User: The site has a tryptophan on one of its strands, near a leucine-rich loop. The target is a DNA/pantothenate metabolism flavoprotein C-terminal domain-containing protein from unclassified Elusimicrobiota, and the binder is a 93-residue minibinder.

Target: MSLRGLRILITSGPTREPLDPVRFLSNGSTGAMGFALARTALRRGAKVTLVSGPVCARPPKGAVVVPVTTALEMRRETLKRLGKCDLLIAAAAVSDWRVAAPAKKKLPKSAFGASLRLIPNPDIVADAARRRRRGRPRIAGFALETHDWLGRAREKLGRKGLDWIVANRVSSMGGPGTRFALLDRAGGRRVFPTMSKTRAAEKILAAIGDQCATN

Starting binder: GKDYLQRTRLFREGGTKPLKEIISNYRARKDGPEVDDELMFLAINIAQEVFKDSTEPIDIKLKKEKSKKDPSKTKYTATAKNAGQVLVVEFSN

Predicted complex (target, then binder):
């Protein structure tokens, strides 16, 4: 599958929402799926921009990397580039909440007696879908689900205005991989067996890359 | 409840810890200052999971009290409010 000439924007990794200069709210995302997508797309000839939260792994060589920390930063950098890509793949694990007023100094070790206000972060992929013009870029999202995973993913696909969604089912056994499915706006569904993130990236890009025309 | 720890971990600069480790550290230290931080993050994570479908702010108040009858016992209370709903999480030694 050749992706030559295709401009792909990928969000990857976690976001970190500060409480104070040293402590933050985040999640356990390593960015591995976003990096696998970027690496595979580059290998297939695409031009890749990677808006990446903080991770330990080195990003793929050849990608234009835009490092970010918070969900608001990721949103800004993603929307700024929306008109310059053919395909957006929203693979980041964006924090749902941020702290309203992060402290400028490290808070005392005992935080009990404090008040905190958590505010929702914007839904970056939904914002991108609302702002695109003439159906461009095409947009693929990700969903991680535990039960009724295909139904919940299809609901998100429709509600957020996406072209595709990659649904991952959380394994209760904690295995190295998970089953995933690719759903499209037209009602199409493909369920894939457990596989490596590299092989999953190949399947995902093969399925959606053909449908992304360039002028 | 649900054991949400399998999907959410407490984070701070320099690493991550699962909820089991946080609870174990609390039980091993009656008054340790790092236990206070870990219980704060635990309460925040529980509130995020409980209110995950909400678009309204979550207001969290954290309280720590020593028992007047037994000063070796400490009660920790996190009260999280979202759109008129209230979650109270209590920990005690």
């Amino acid at each position: 599958m050749s992706l030559r000439g295709l401009r792909i924007l990928i969000t990857s990794g976690p976001t970190r929402e500060p409480l104070d200069p040293v402590r933050f709210l985040s999640n356990g995302s390593t960015g591995a799926m976003g990096f696998a997508l970027a690496r595979t797309a580059l290998r297939r000839g695409a031009k890749v921009t990677l808006v990446s939260g903080p991770v330990c792994a080195r990003p793929p060589k050849g990608a234009v990397v835009v490092p970010v920390t918070t969900a608001l930063e990721m949103r800004r950098e993603t929307l700024k580039r929306l008109g310059k890509c053919d395909l957006l793949i929203a693979a980041a694990a964006v924090s749902d909440w941020r702290v309203a007023a992060p402290a400028k100094k490290k808070l005392p070790k005992s935080a009990f007696g404090a008040s905190l206000r958590l505010i929702p972060n914007p839904d970056i992929v939904a914002d991108a879908a609302r702002r695109r013009r003439r159906g461009r870029p095409r947009i693929a999202g990700f969903a991680l689900e535990t039960h009724d995973w295909l139904g919940r993913a299809r609901e998100k696909l429709g509600r957020k205005g996406l072209d595709w969604i990659v649904a991952n089912r959380v394994s209760s056994m904690g295995g190295p991989g998970t089953r995933f499915a690719l759903l499209d706006r037209a009602g199409g569904r493909r369920v894939f067996p457990t596989m490596s993130k590299t092989r999953a990236a190949e399947k995902i890009l093969a399925a959606i890359g053909d449908q992304c025309a360039t002028n | 409840g649900k054991d949400y720890l399998q999907r959410t971990r407490l984070f701070r600069e320099g690493g991550t810890k699962p909820l089991k480790e946080i609870i174990s550290n609390y039980r091993a230290r009656k008054d340790g200052p790092e236990v206070d931080d870990e219980l704060m993050f635990l309460a925040i994570n529980i509130a995020q999971e409980v209110f995950k479908d909400s678009t309204e702010p979550i207001d969290i108040k954290l309280k720590k009290e020593k028992s007047k009858k037994d000063p070796s016992k400490t009660k920790y209370t996190a009260t999280a409010k979202n759109a008129g709903q209230v979650l109270v999480v209590e920990f005690s030694n």

How do they meet?

Advisor: All structures and binding outcomes here are computer predictions, not laboratory measurements. The binder's helix lies against target Leu19, Arg23 and Leu25 and reaches that tryptophan, Trp97. Its third strand pairs with the target backbone from Gly113 to Leu118, beside Phe112. Each step tests a binder mutation against the incumbent, the best design so far.

User: Is the Phe41Tyr variant a tighter or a looser binder?

Advisor: Tighter, by prediction. On the helix, Phe41 packs against target Leu19, Arg23 and Leu25. Tyrosine keeps the leucine contacts, while binder Asp37 takes over packing against Arg23. The ring probably preserves the hydrophobic fit, with a hydroxyl suited to the patch's polar edge. This variant becomes the incumbent.

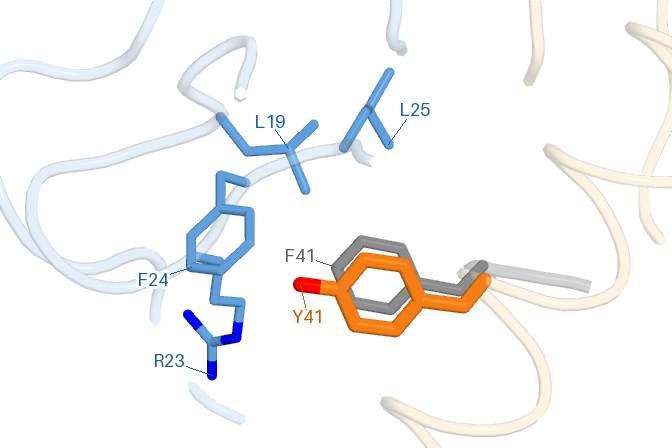
Phe41Tyr beside target Leu19, Arg23, Phe24 and Leu25, with the old side chain gray, the new one orange and target residues blue. Only one of the repeated predictions is pictured each time, with dashes for its possible hydrogen bonds; only those that persist from model to model count as bonds in the text.

User: What is the verdict on Ile44Phe?

Advisor: Highly detrimental in the prediction. Ile44, a helical turn further on, rests against target Leu25 and Leu116. With phenylalanine, no reliable binding arrangement emerges, which suggests the space cannot take a broad, rigid ring.

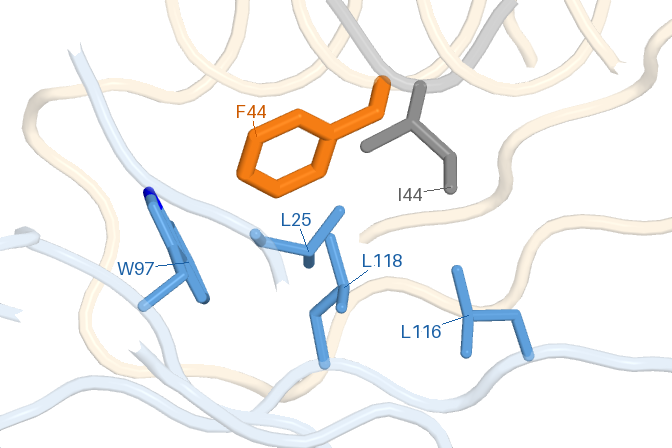
Ile44Phe with target Leu25, Trp97, Leu116 and Leu118.

User: How does affinity change with Tyr41Val?

Advisor: Predicted affinity falls. Valine leaves target Leu19 and Leu25 and touches Phe112 as the binder shifts. Binder Thr8, Arg9 and Phe11 gain contacts along target Phe24 to Ser26, but binder Ile60 loses Leu118 and Asp37 no longer packs on Arg23. Valine seems too short to replace the ring.

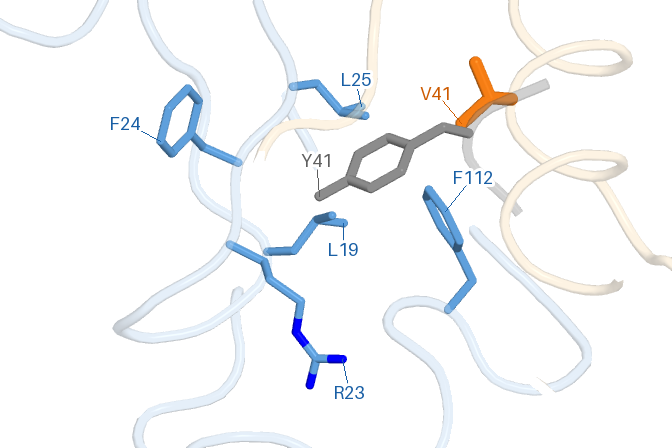
Tyr41Val with target Leu19, Arg23, Phe24, Leu25 and Phe112.

User: Does Leu62Arg enhance binding?

Advisor: No, it reduces modelled binding. Leu62, on the pairing strand, packs against target Phe112 and forms a backbone hydrogen bond with Gly113. Arginine instead hydrogen-bonds to the backbone of Lys109 and Phe112, and the main-chain pairing moves to Ala114. The binder shifts, bringing its helix against Phe112 and Gly113. The new contacts apparently do not repay the cost of fitting a long, charged side chain.

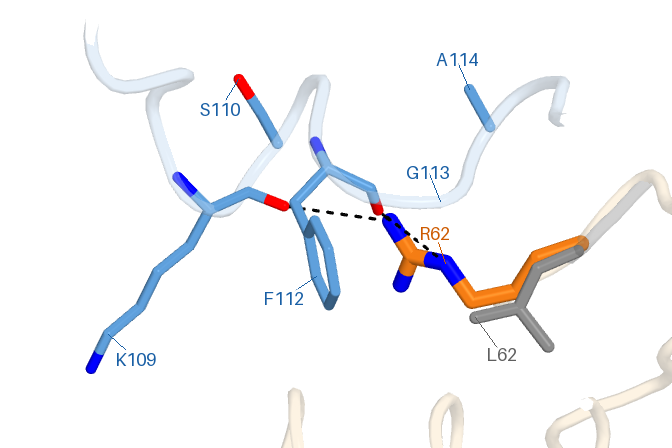
Leu62Arg with target Lys109, Ser110, Phe112, Gly113 and Ala114.

User: Does Asp59Trp hurt binding?

Advisor: Yes, it is predicted to hurt badly. Asp59, on the same strand, lies against target Arg117 and forms a salt bridge with it. Tryptophan removes the charge and adds bulk, either of which could explain why the complex has no dependable pose.

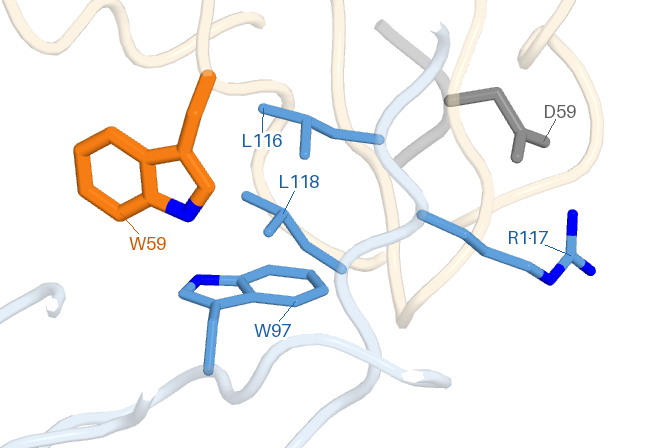
Asp59Trp, with the variant laid onto the earlier design's pose, beside target Trp97, Leu116, Arg117 and Leu118.

User: Is Tyr41Lys tighter or looser?

Advisor: Much looser, as computed. Tyrosine covers target Leu19 and Leu25, whereas lysine holds no lasting contact and the binder docks differently. A positive charge is probably a poor match for leucines next to Arg23.

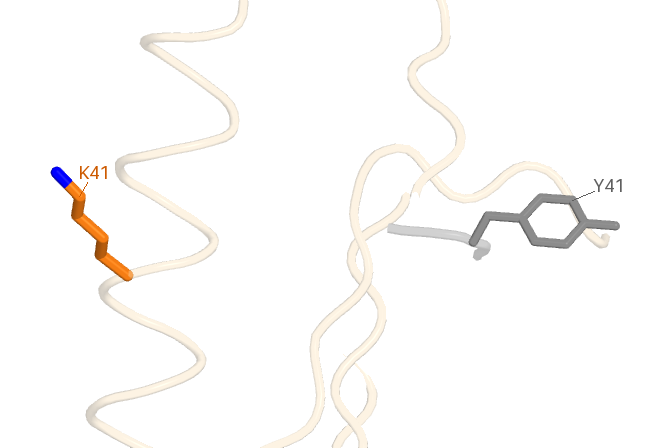
Tyr41Lys, with the old binder laid onto the new pose and no target residue near enough to draw.

User: And the verdict on Leu62Asn?

Advisor: Neutral in the prediction, so the incumbent stays. Asparagine gives up leucine's packing on target Phe112 but hydrogen-bonds to the Gly113 backbone, while its main chain pairs with Ala114. In the shifted pose, binder Asp37 and Met40 pack against Phe112, though Asp37's packing on Arg23 and Ile60's on Leu118 are lost. A polar residue of roughly leucine's size seems tolerable here.

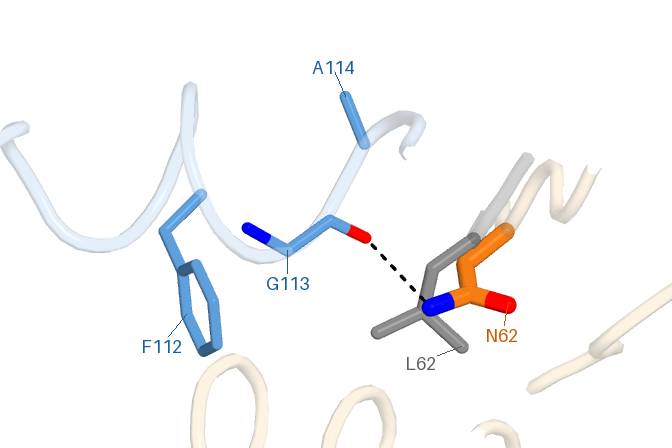
Leu62Asn with target Phe112, Gly113 and Ala114.

User: What does Ile58Ala do to affinity?

Advisor: Predicted affinity falls sharply. Ile58, on the pairing strand, packs against target Trp97 and shares a backbone hydrogen bond with Leu118. Alanine could still make that bond, yet no convincing complex forms, so the side chain's cover of the tryptophan probably matters.

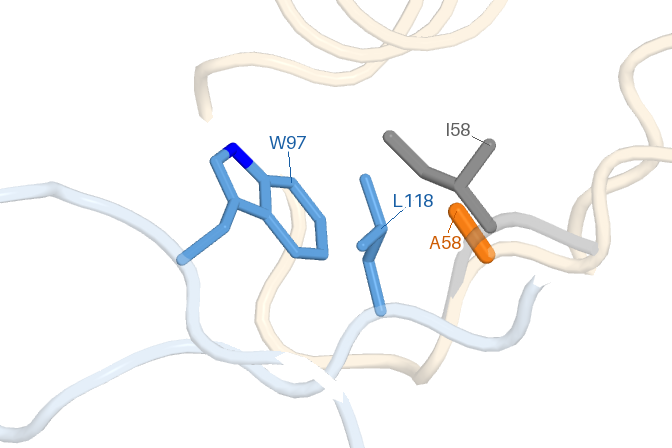
Ile58Ala with target Trp97 and Leu118.

User: Does Pro57Leu enhance binding?

Advisor: No, it greatly reduces predicted binding. Pro57, in the loop leading into that strand, sits against target Arg117 and Ile119. Leucine is also hydrophobic, but leaves the binder's placement uncertain. Proline's rigid ring may shape the loop for strand pairing.

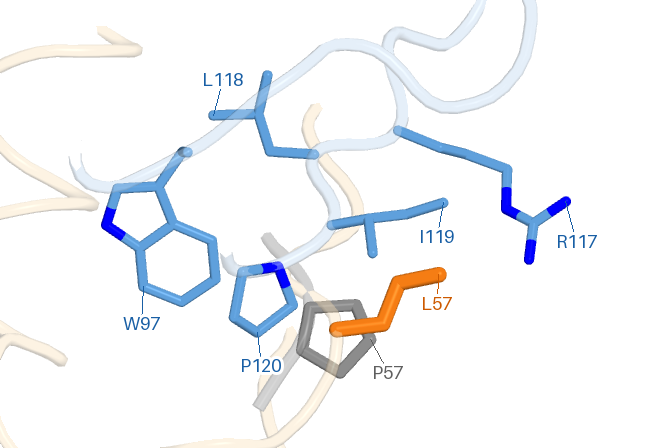
Pro57Leu with target Trp97, Arg117, Leu118, Ile119 and Pro120.

User: Does Leu62Phe hurt?

Advisor: Yes, severely, according to the prediction. Leucine's packing on target Phe112 and backbone bond with Gly113 give way to no trustworthy pose. Since asparagine is tolerated and arginine does worse, size and shape seem to count for more here than hydrophobicity.

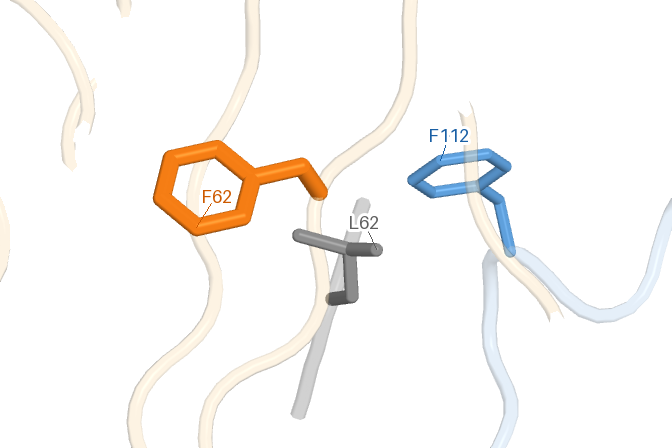
Leu62Phe, with the variant laid onto the earlier design's pose, beside target Phe112.

User: Is Tyr76His tighter or looser?

Advisor: Far looser, by prediction. Tyr76, on the binder's fourth strand, packs against target Phe112. Histidine keeps no stable contact, and binder Asp37 also stops packing on Arg23. The smaller, more polar ring probably makes a poorer partner for the phenylalanine.

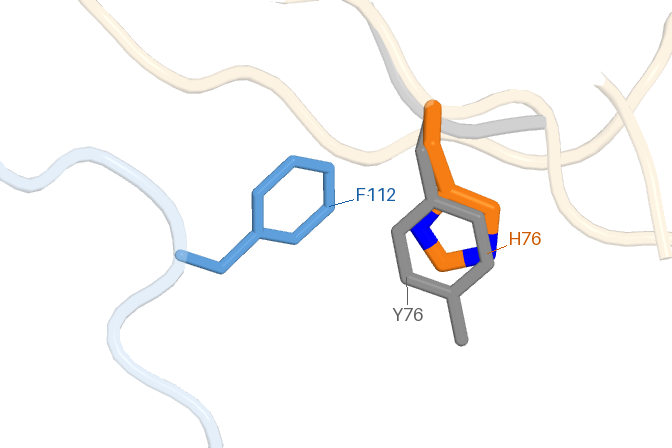
Tyr76His with target Phe112.

User: What is the verdict on Asp59Arg?

Advisor: Strongly detrimental, as modelled. Arginine still lies against target Arg117, but the salt bridge becomes a close meeting of positive charges, and the binder shifts. Together with the tryptophan result, this suggests a preference for a small acidic residue.

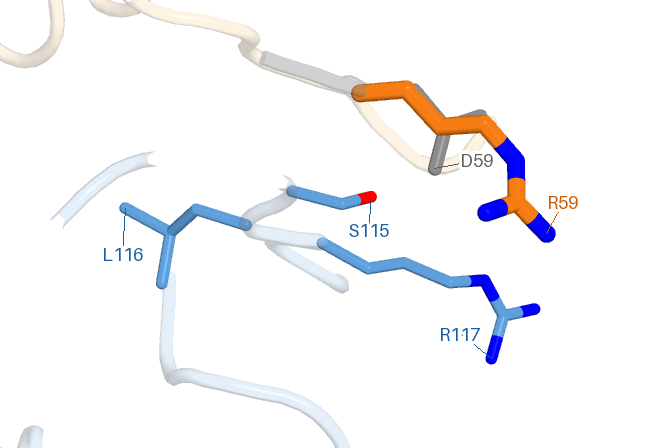
Asp59Arg with target Ser115, Leu116 and Arg117.

User: How does affinity respond to Gln48Glu?

Advisor: Predicted affinity drops steeply. Both side chains pack from the helix onto target Trp97, though the pose shifts with glutamate, so the contacts alone do not explain the loss. The two are nearly the same shape, and the likely cost is placing a charge against a hydrophobic surface.

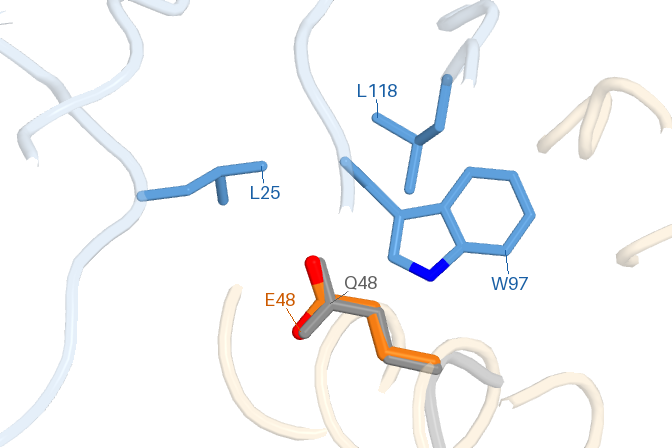
Gln48Glu with target Leu25, Trp97 and Leu118.

User: Does Asp3Asn enhance binding?

Advisor: Yes, it greatly enhances predicted binding. Position 3, on the binder's first strand, has no persistent target contact as either residue. Elsewhere, binder Met40 gains packing on target Phe112. Removing the charge may act indirectly, but the contacts do not reveal how. This variant, which retains Tyr41, becomes the incumbent.

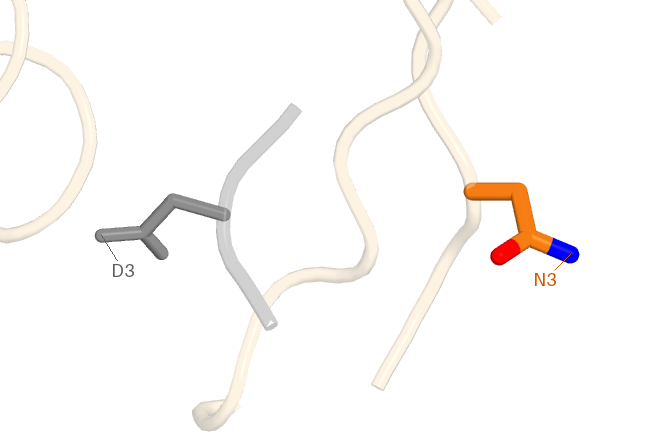
Asp3Asn, with the old binder laid onto the new pose and no target residue near enough to draw.

User: Does Ile60Thr hurt binding?

Advisor: Yes, predicted binding suffers heavily. Ile60, in the middle of the pairing strand, bonds through its backbone to target Leu116 and packs against Leu118. Threonine keeps the bond and adds another to the Leu116 backbone, but loses the packing. Binder Asp36 also loses target Ser110, binder Leu39 loses Phe112, and binder Lys52 approaches the like-charged target Arg152. An extra hydrogen bond seems a poor substitute for hydrophobic contact here.

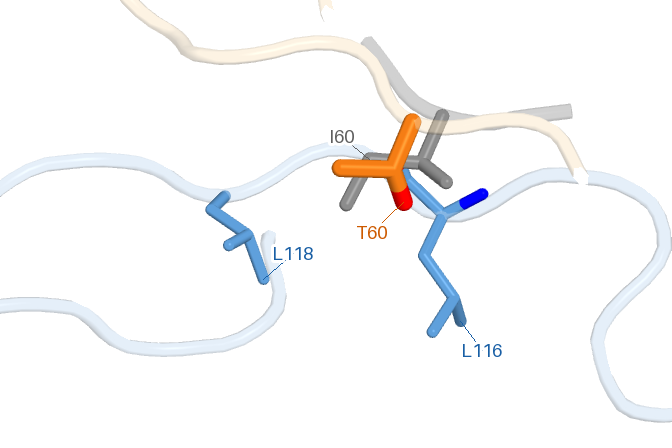
Ile60Thr with target Leu116 and Leu118.

User: Which design is best overall?

Advisor: The one carrying Phe41Tyr and Asp3Asn. It is predicted to bind far better than the start, with a confidently modelled interface in which Tyr41 also hydrogen-bonds to the backbone of target Phe24.

Final binder: GKNYLQRTRLFREGGTKPLKEIISNYRARKDGPEVDDELMYLAINIAQEVFKDSTEPIDIKLKKEKSKKDPSKTKYTATAKNAGQVLVVEFSN

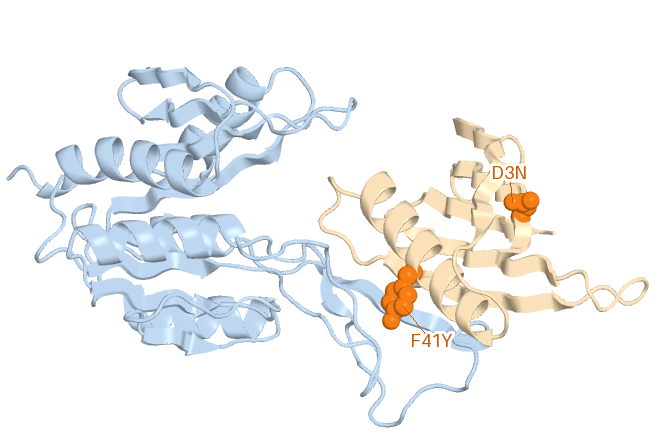
The whole final complex, with the target pale blue, the binder pale orange and the side chains that differ from the start as orange spheres.

User: What does this target want from a binder?

Advisor: The predictions favor a strand that pairs with target Gly113 to Leu118, backed by closely fitting side chains. On the binder, that means Pro57 leading in, isoleucines at 58 and 60 covering target Trp97 and Leu118, and an acidic residue at 59 facing Arg117. Position 62 takes a medium-sized residue, either leucine or asparagine.

On the helix, they favor an aromatic ring at 41, preferably tyrosine, over target Leu19 and Leu25, with isoleucine at 44 and neutral glutamine at 48. Binder Asp36 and Asp37 meet target Ser110 and Arg23, while Leu39, Met40, Lys64 and Tyr76 gather around target Phe112. Of these, only Tyr76 is tested, and it beats histidine. Asparagine is favored over aspartate at 3, for unclear reasons.

The predictions argue against bulky rings at 44, 59 and 62, positive charge at 41, 59 and 62, and negative charge at 48. They also disfavor smaller side chains at 41, 58 and 60, where the binder covers the target's hydrophobic surface.